The target was a peptidase M24 domain-containing protein from Gammaproteobacteria.

Target sequence: MMYNILTGDVGPRHHAMNTACAEALDACQQRLSAGNTVGDLFAAHDQVMQSHGFAHAALSACGYSVGISYPPSWMDWPMIWKDNSQTLEAGMVFFLHMILLDDRTGLSMCLGETAIVTEGACEPVSRVPRQIIQS

Starting minibinder sequence: GDRELYDFQEEEKNKAIAASKRKNPKRTERMAEMFMRLFMFAYRQGMPEEVAKEDARMVARFIARQ

This is the structural model for those sequences.
């Protein structure tokens, strides 16, 4: 389940950023299966952000591994970024975060989801609660 | 280790807040703290220092416009 954190007025540009983040999240999840690499996930994110014209607003990583089941942990660099050549294996868990910080407009967008790697399609984890902003 | 990167990112954040001319500086500071905290841990664990510094500069530019 995807949730965003709103940081200002919601309008056409926020909808465009949400669409880009949602498509990037889908593209990463399509690649989240055993045998691909962590860098393949970032490449999918990067391609979507470029195609939507948001490359200038995207960070150099789009997620990280969670849950420490695979030693040695100090040799596992958990960031999803372009040069992480670690091979995905079934049972690995990643938090995917599609983040845009657009300094041209001052707008931001963040969509995230945790998913489990399988031999085929990943298994999204809906345990991540909705962001609750309360007074 | 990663203390130097953390210090660099914190300093860039503080410069951006000081440079900001936003009408709502409290919101700007809260946003800056949230972004720096959410990504500080993750960036320390796998990114080359120069890549992490460039992301910090991007975040700082965004904060400065808030």
């Amino acid at each position: 389940m995807m949730y965003n954190i709103l940081t200002g007025d919601v309008g056409p540009r926020h909808h465009a950023m949400n669409t880009a983040c949602a498509e990037a999240l889908d593209a990463c999840q399509q690649r989240l299966s055993a045998g691909n690499t962590v860098g393949d996930l970032f490449a999918a994110h990067d391609q979507v952000m470029q195609s939507h014209g948001f490359a200038h607003a995207a960070l150099s990583a789009c997620g990280y591994s969670v849950g420490i089941s695979y030693p040695p942990s100090w040799m596992d660099w958990p960031m999803i970024w372009k040069d992480n050549s670690q091979t995905l294996e079934a049972g690995m868990v990643f938090f995917l975060h599609m983040i845009l910080l657009d300094d041209r407009t001052g707008l931001s967008m963040c969509l995230g989801e945790t998913a489990i790697v399988t031999e085929g399609a990943c298994e999204p984890v809906s345990r991540v609660p909705r962001q609750i902003i309360q007074s | 280790g990663d203390r130097e990167l953390y210090d660099f990112q914190e300093e860039e954040k503080n410069k951006a807040i000081a440079a900001s001319k936003r009408k709502n500086p409290k919101r700007t500071e809260r946003m800056a703290e949230m972004f720096m905290r959410l990504f500080m841990f993750a960036y320390r664990q796998g990114m080359p220092e120069e890549v992490a510094k460039e992301d910090a500069r991007m975040v700082a530019r965004f904060i400065a416009r808030q």

All structures were modeled, and every effect on binding is a prediction drawn from them, not a measurement.

## Trial 1: Tyr43Ile, Asp55Leu, Phe62Met

Combining Tyr43Ile in binder helix 2 with Asp55Leu and Phe62Met in helix 3 gave a far poorer predicted binder, which could not be placed reliably on the target. Originally, Asp55 hydrogen-bonded to target Ser60, Phe62 lay against target Leu101 to Asp103 and Gly106 to Ser108, and Tyr43 had no persistent partner. Losing the hydrogen bonds or the Phe62 ring plausibly mattered, but neither effect was isolated.

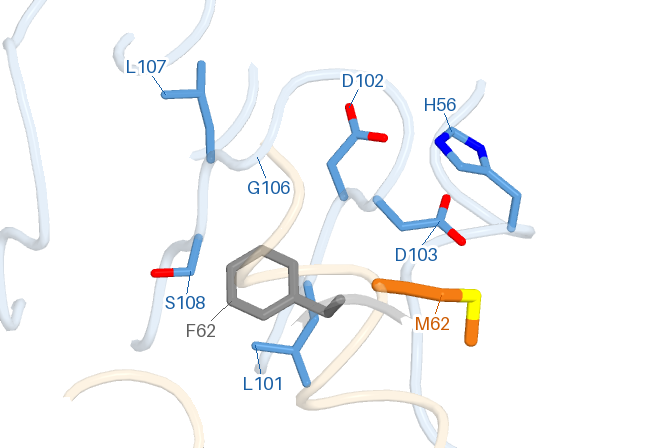
Phe62Met, overlaid on the earlier pose near target Leu101 and Leu107, with the old side chain gray, the new one orange and target residues blue. These views use one predicted model apiece and draw its polar contacts as dashes; the discussion ignores those that don't recur across predictions.

## Trial 2: Gln45Asn, Met58Leu

The calculation favored Gln45Asn (helix 2) with Met58Leu (helix 3), and both were carried forward. Asn45 kept its predecessor's contact with target Pro78 and added Met79. Met58 had spanned target Ala57 to Leu59 and Leu101, whereas the shorter, branched leucine reached only Ala57. These contacts did not readily explain the gain.

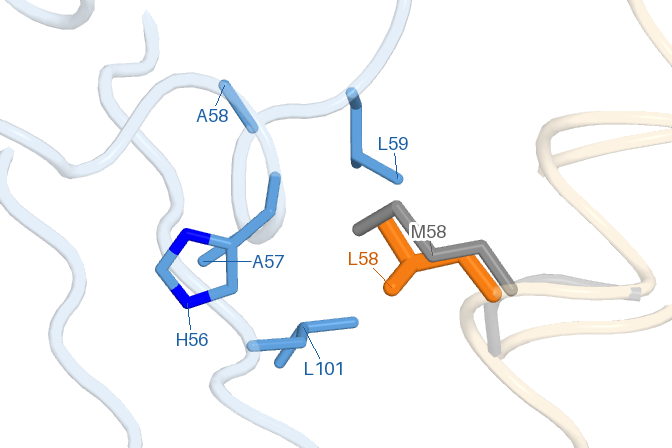
Met58Leu beside target Ala57, Ala58, Leu59 and Leu101.

## Trial 3: Ala42Ser, Met47Leu, Glu54Arg

Together, Ala42Ser, Met47Leu and Glu54Arg were predicted to be harmless but brought no gain and were not kept. Binder position 42 stayed against target Met79. In the loop after helix 2, Leu47 retained target Ala61, Met79 and Trp81 but lost Ser60. In helix 3, Arg54 replaced an unengaged glutamate and hydrogen-bonded to the target Ala58 backbone, so gains and losses may have balanced.

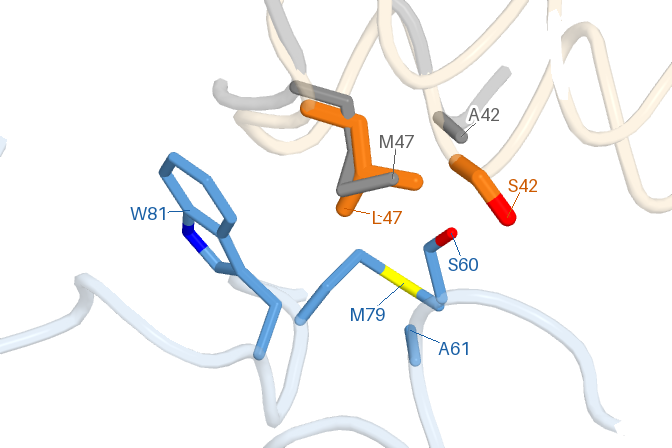
Met47Leu and Ala42Ser with target Ser60, Ala61, Met79 and Trp81.

## Trial 4: Gln66Thr

Gln66Thr, at the binder's C-terminus, was predicted to be harmful. Glutamine had hydrogen-bonded to the target Gly106 backbone, while threonine found no lasting partner, perhaps for lack of reach. Binder Arg65 also lost target Thr105.

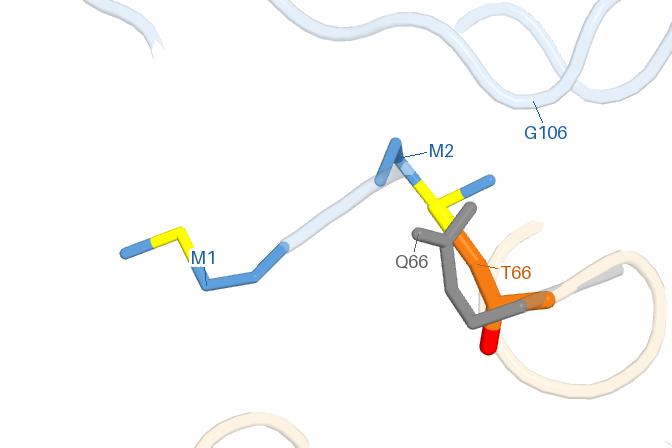
Gln66Thr near target Met1, Met2 and Gly106.

## Trial 5: Phe35Leu

Phe35Leu in helix 2 left predicted binding essentially unchanged and was not adopted. The ring had rested on target Leu101, whereas leucine only grazed target Ile5. A new contact between binder Phe39 and target Leu59 may have compensated.

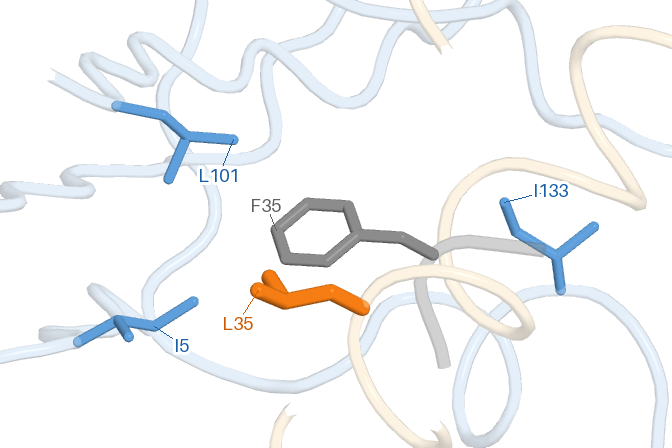
Phe35Leu with target Ile5, Leu101 and Ile133.

## Trial 6: Arg22Lys, Met34Ala, Glu49Ile

Arg22Lys, Met34Ala and Glu49Ile produced a better predicted binder, which became the best design so far. Binder positions 22 (loop) and 49 (helix 3) engaged the target neither before nor after, and Met34Ala (helix 2) removed a contact with target Ile132. Although binder Asn45 and Met47 also lost contacts, Phe35 gained target Leu59 and Ile99, and binder Phe39 gained Leu59. Trimming the methionine may have let helix 2 settle onto this hydrophobic patch, but no mutation was tested alone.

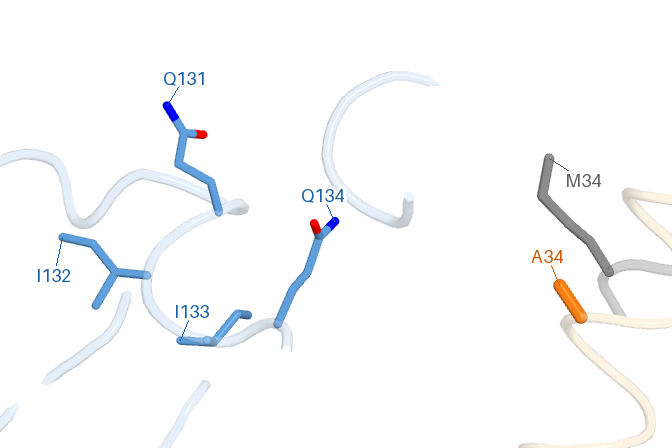
Met34Ala beside target Gln131 to Gln134.

## Trial 7: Asp55Asn, Leu58Phe, Gln66Glu

Asp55Asn, Leu58Phe and Gln66Glu were strongly disfavored by the calculation, and no dependable binding mode emerged. The set removed a charge beside target Ser60, added bulk beside target Ala57 and added a charge beside target Gly106. Any of these could have been responsible.

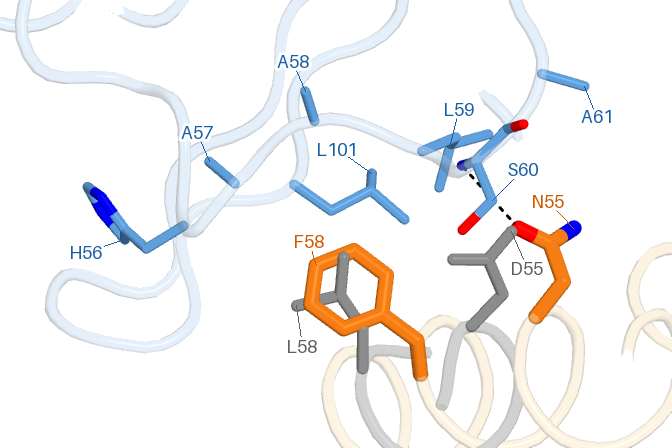
Leu58Phe and Asp55Asn with target Ala57, Leu59 and Ser60.

## Trial 8: Pro48Tyr

The loop mutation Pro48Tyr was predicted to be very harmful. Tyrosine touched target Trp81 as proline had, while binder Phe41 lost target Trp77 and binder Val59 gained target Leu101. These modest changes explained little; proline's rigidity may have supported the turn into helix 3.

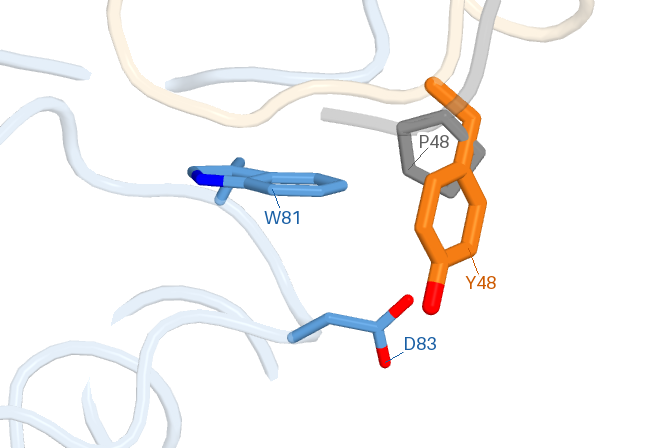
Pro48Tyr near target Trp81 and Asp83.

## Trial 9: Phe35Leu

Repeated on the best design so far, Phe35Leu gave a poorer predicted binder. Phe35 by now contacted target Leu59, Ile99 and Leu101, and leucine merely brushed Leu59 and Leu101. The mutation had been neutral in trial 5, probably because the ring then had less to lose.

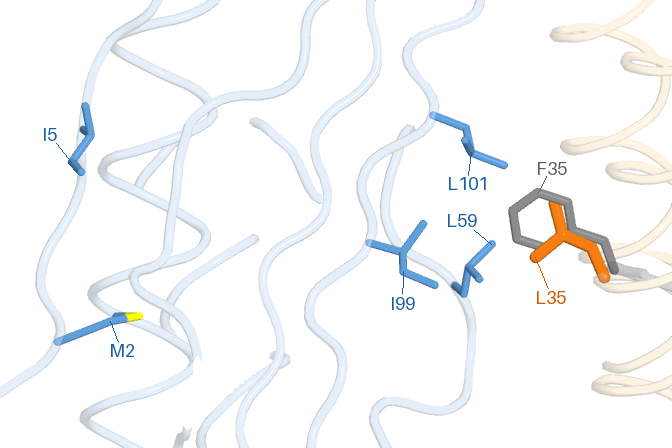
Phe35Leu with target Leu59, Ile99 and Leu101.

## Trial 10: Arg65Ala

Arg65Ala, at the end of helix 3, was predicted to be helpful and was retained. Arginine had touched target Thr105, whereas alanine sat against target Asp103. Binder Asn45, Leu58 and Phe62 gained target Pro78, Leu59 and Asp102, respectively, although binder Phe41 lost target Trp77. A small, helix-favoring side chain may have allowed a closer fit.

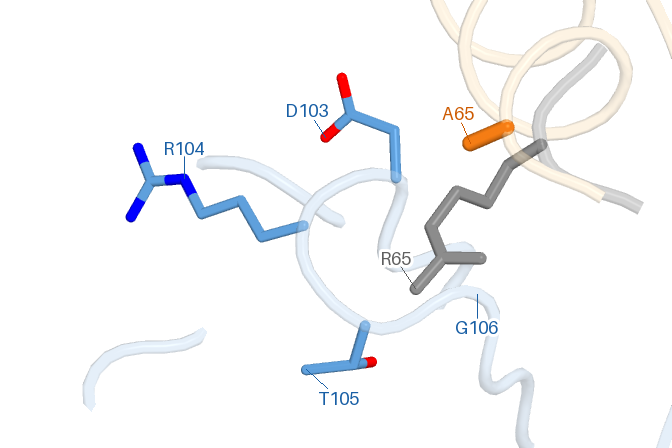
Arg65Ala beside target Asp103 to Gly106.

## Trial 11: Met47Leu, Glu54Arg

Pairing Met47Leu with Glu54Arg yielded a much poorer predicted binder. Leu47 exchanged target Ser60 for Met79, and Arg54 again bonded to the target Ala58 backbone. The binder shifted: its Asn45 gained hydrogen bonds to the target Asp76 and Trp77 backbone, but its Phe35 left the hydrophobic patch, probably the greater cost. Trial 3 had tolerated both mutations, though in an earlier design and alongside Ala42Ser.

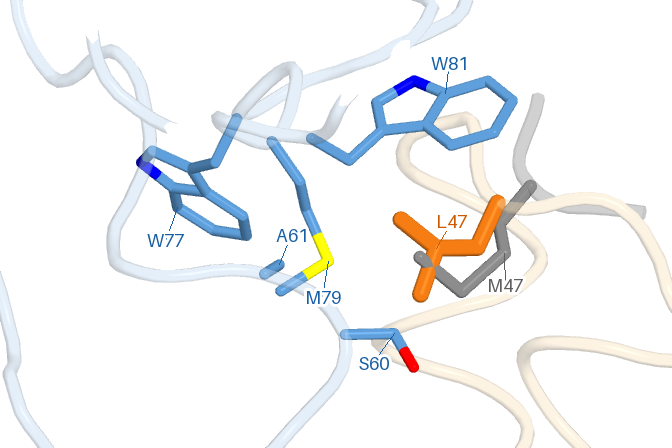
Met47Leu with target Ser60, Met79 and Trp81.

## Trial 12: Leu38Glu

The calculation disfavored Leu38Glu in helix 2. Leucine had leaned on target Tyr64, while glutamate scarcely reached target Leu59, and binder Phe35 lost its hydrophobic partners. A charge probably suited this nonpolar surface poorly.

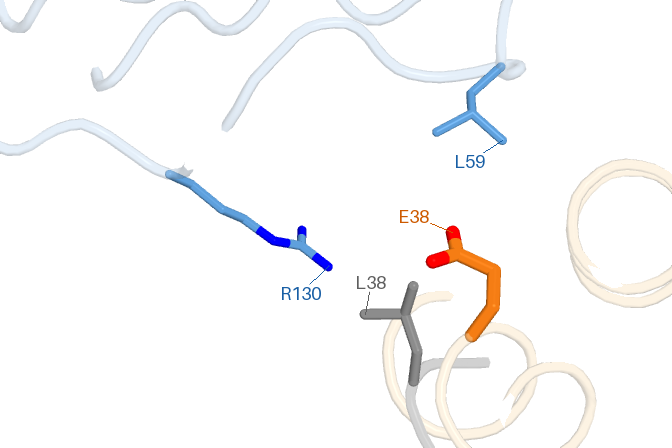
Leu38Glu near target Leu59 and Arg130, with the old binder overlaid on the new pose.

## Trial 13: Tyr6Glu, Glu10Arg

Tyr6Glu and Glu10Arg, both in helix 1, were jointly predicted to be harmful. Neither position held a contact with the target before or after, so the interface offered no explanation.

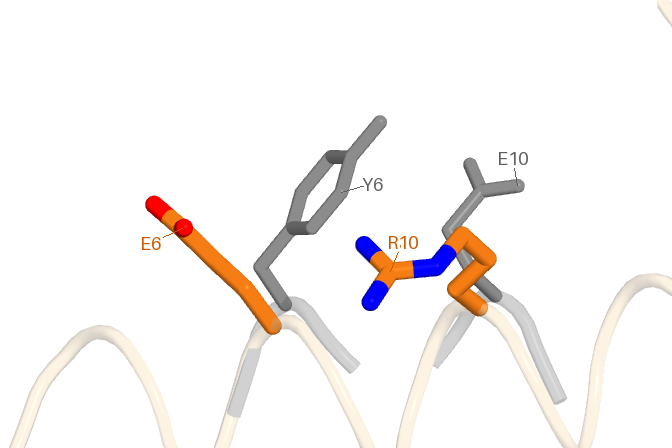
Tyr6Glu and Glu10Arg, with no target residue near enough to draw.

## Trial 14: Asp7Glu, Val59Ala

With Asp7Glu (helix 1) and Val59Ala (helix 3), the design was a far poorer predicted binder. Position 7 remained unengaged, and position 59 only skimmed target Leu101 in either form. Nevertheless the binder moved, its Leu58 gaining target Leu101 and Asp103 as its Phe35 lost the hydrophobic patch. Valine may have braced the binder's helices, though its role was not isolated.

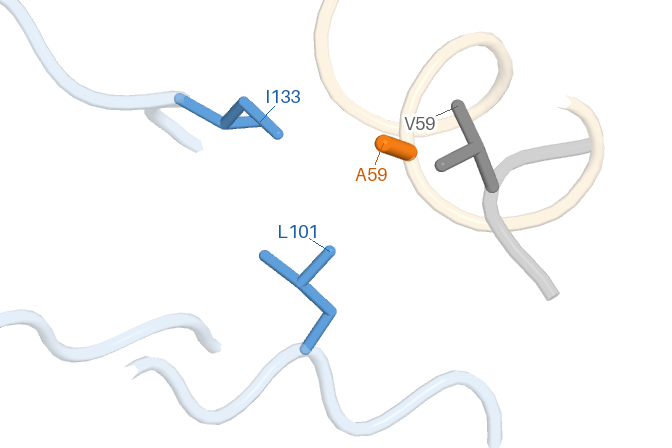
Val59Ala near target Leu101 and Ile133.

## Trial 15: Asn45His

The calculation was indifferent to Asn45His, which was not kept. Histidine met target Pro78 as asparagine had, and binder Leu58 traded target Leu59 for Leu101. This site appeared to accept differently shaped polar side chains.

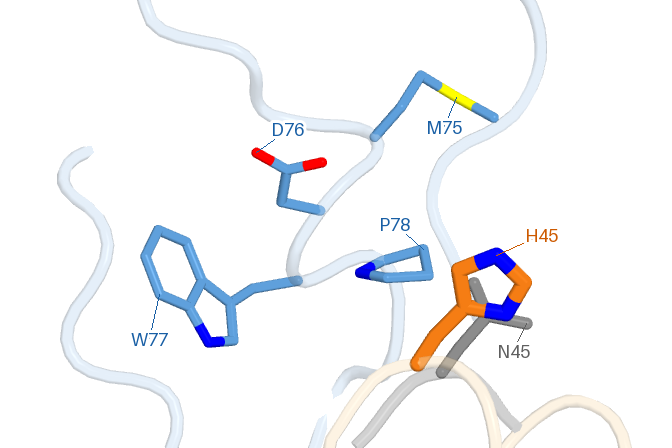
Asn45His beside target Met75 to Pro78.

## Trial 16: Leu58Val

Leu58Val was predicted to be harmless, without improving on the best design so far. The smaller valine kept target Leu59 but lost Ala57, a loss perhaps offset by binder Val59 settling against target Leu101.

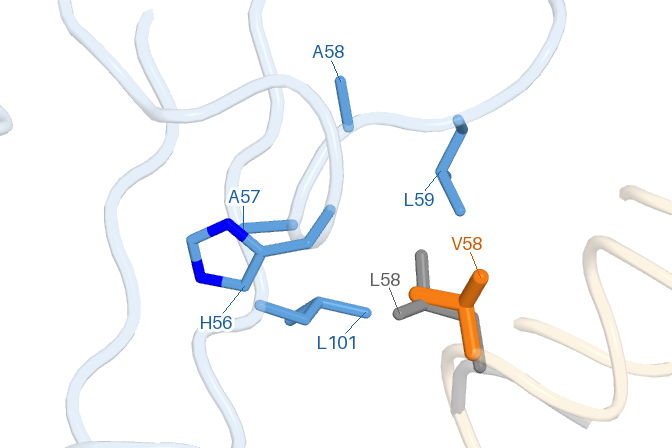
Leu58Val with target Ala57, Leu59 and Leu101.

## Trial 17: Met47Leu, Val51Leu, Ile63Val

Met47Leu with the helix 3 mutations Val51Leu and Ile63Val gave a comparable predicted binder and was not adopted. Leu47 preserved contact with target Ser60 and Trp81, binder Leu51 added Ser60 to its Trp81 contact, and position 63 stayed unengaged. These conservative exchanges apparently maintained the nonpolar cover over Trp81, although binder Phe35 and Leu58 lost target Leu59.

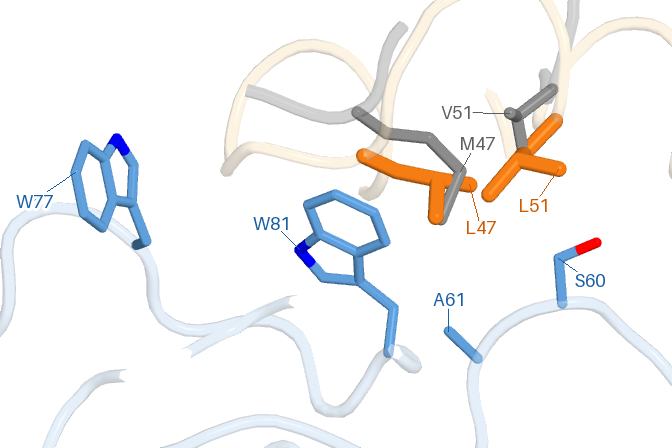
Met47Leu and Val51Leu near target Ser60 and Trp81.

## Trial 18: Glu11Arg, Val51Leu

Glu11Arg (helix 1) with Val51Leu was disfavored by the calculation. Leu51 again added target Ser60, and position 11 had no partner in either form. Binder Phe35 gained target Ile133, while binder Asn45 lost target Pro78. Val51Leu had been tolerated in trial 17, so Glu11Arg or the different combination may have been responsible.

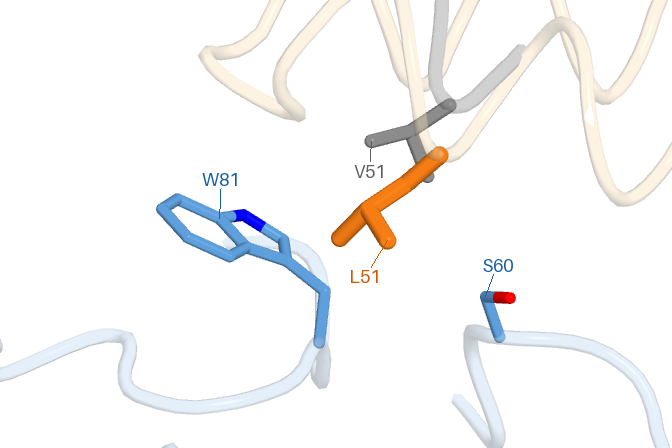
Val51Leu with target Ser60 and Trp81.

## Trial 19: Arg61Tyr

Arg61Tyr in helix 3 was predicted to be severely harmful. Tyrosine still touched target Asp103 but could not reproduce arginine's salt bridge to it, suggesting that the charge pairing mattered more than contact alone.

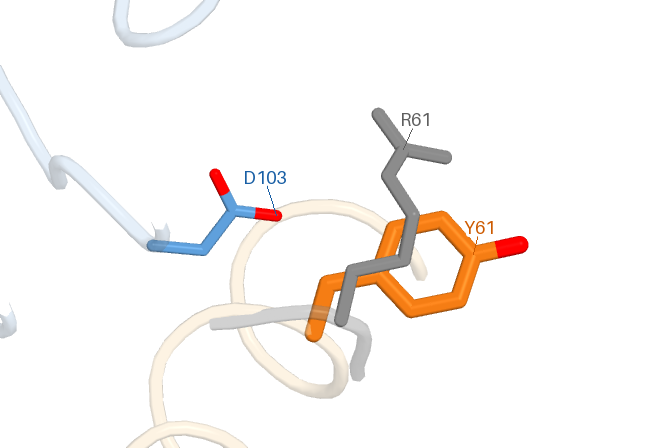
Arg61Tyr beside target Asp103.

## Final design and target preferences

The overall best design came from trial 10 and was a far better predicted binder than the start, with a confidently modeled interface. It carried Arg22Lys, Met34Ala, Gln45Asn, Glu49Ile, Met58Leu and Arg65Ala.

Final sequence: GDRELYDFQEEEKNKAIAASKKKNPKRTERMAEAFMRLFMFAYRNGMPIEVAKEDARLVARFIAAQ

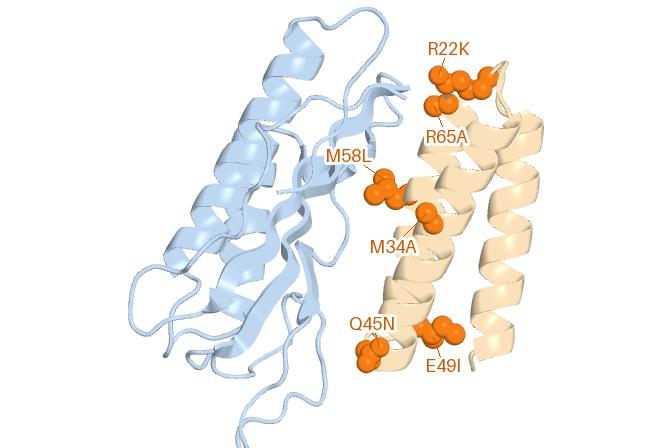
The final complex, with the target pale blue, the binder pale orange and side chains differing from the start as orange spheres.

The predictions favored a hydrophobic face on binder helix 2, with an aromatic residue at 35 against target Leu59, Ile99 and Leu101 and a nonpolar one at 38 against target Tyr64. Around target Trp81, they favored proline at binder position 48 and accepted nonpolar side chains at 47 and 51. On helix 3, they favored arginine at 61 to pair with target Asp103, and a small residue at 65, followed by glutamine at 66 to reach the target Gly106 backbone. Binder Asp55, bonded to target Ser60, and binder Phe62, against target Leu101 and Leu107, also appeared worth preserving, as did binder Val59, although these were changed only in combinations. Binder positions 45 and 58 allowed some variation.

The calculation disfavored a charge at 38, tyrosine at 48 or 61, and changes that drew Phe35 off its patch, even when hydrogen bonds formed elsewhere.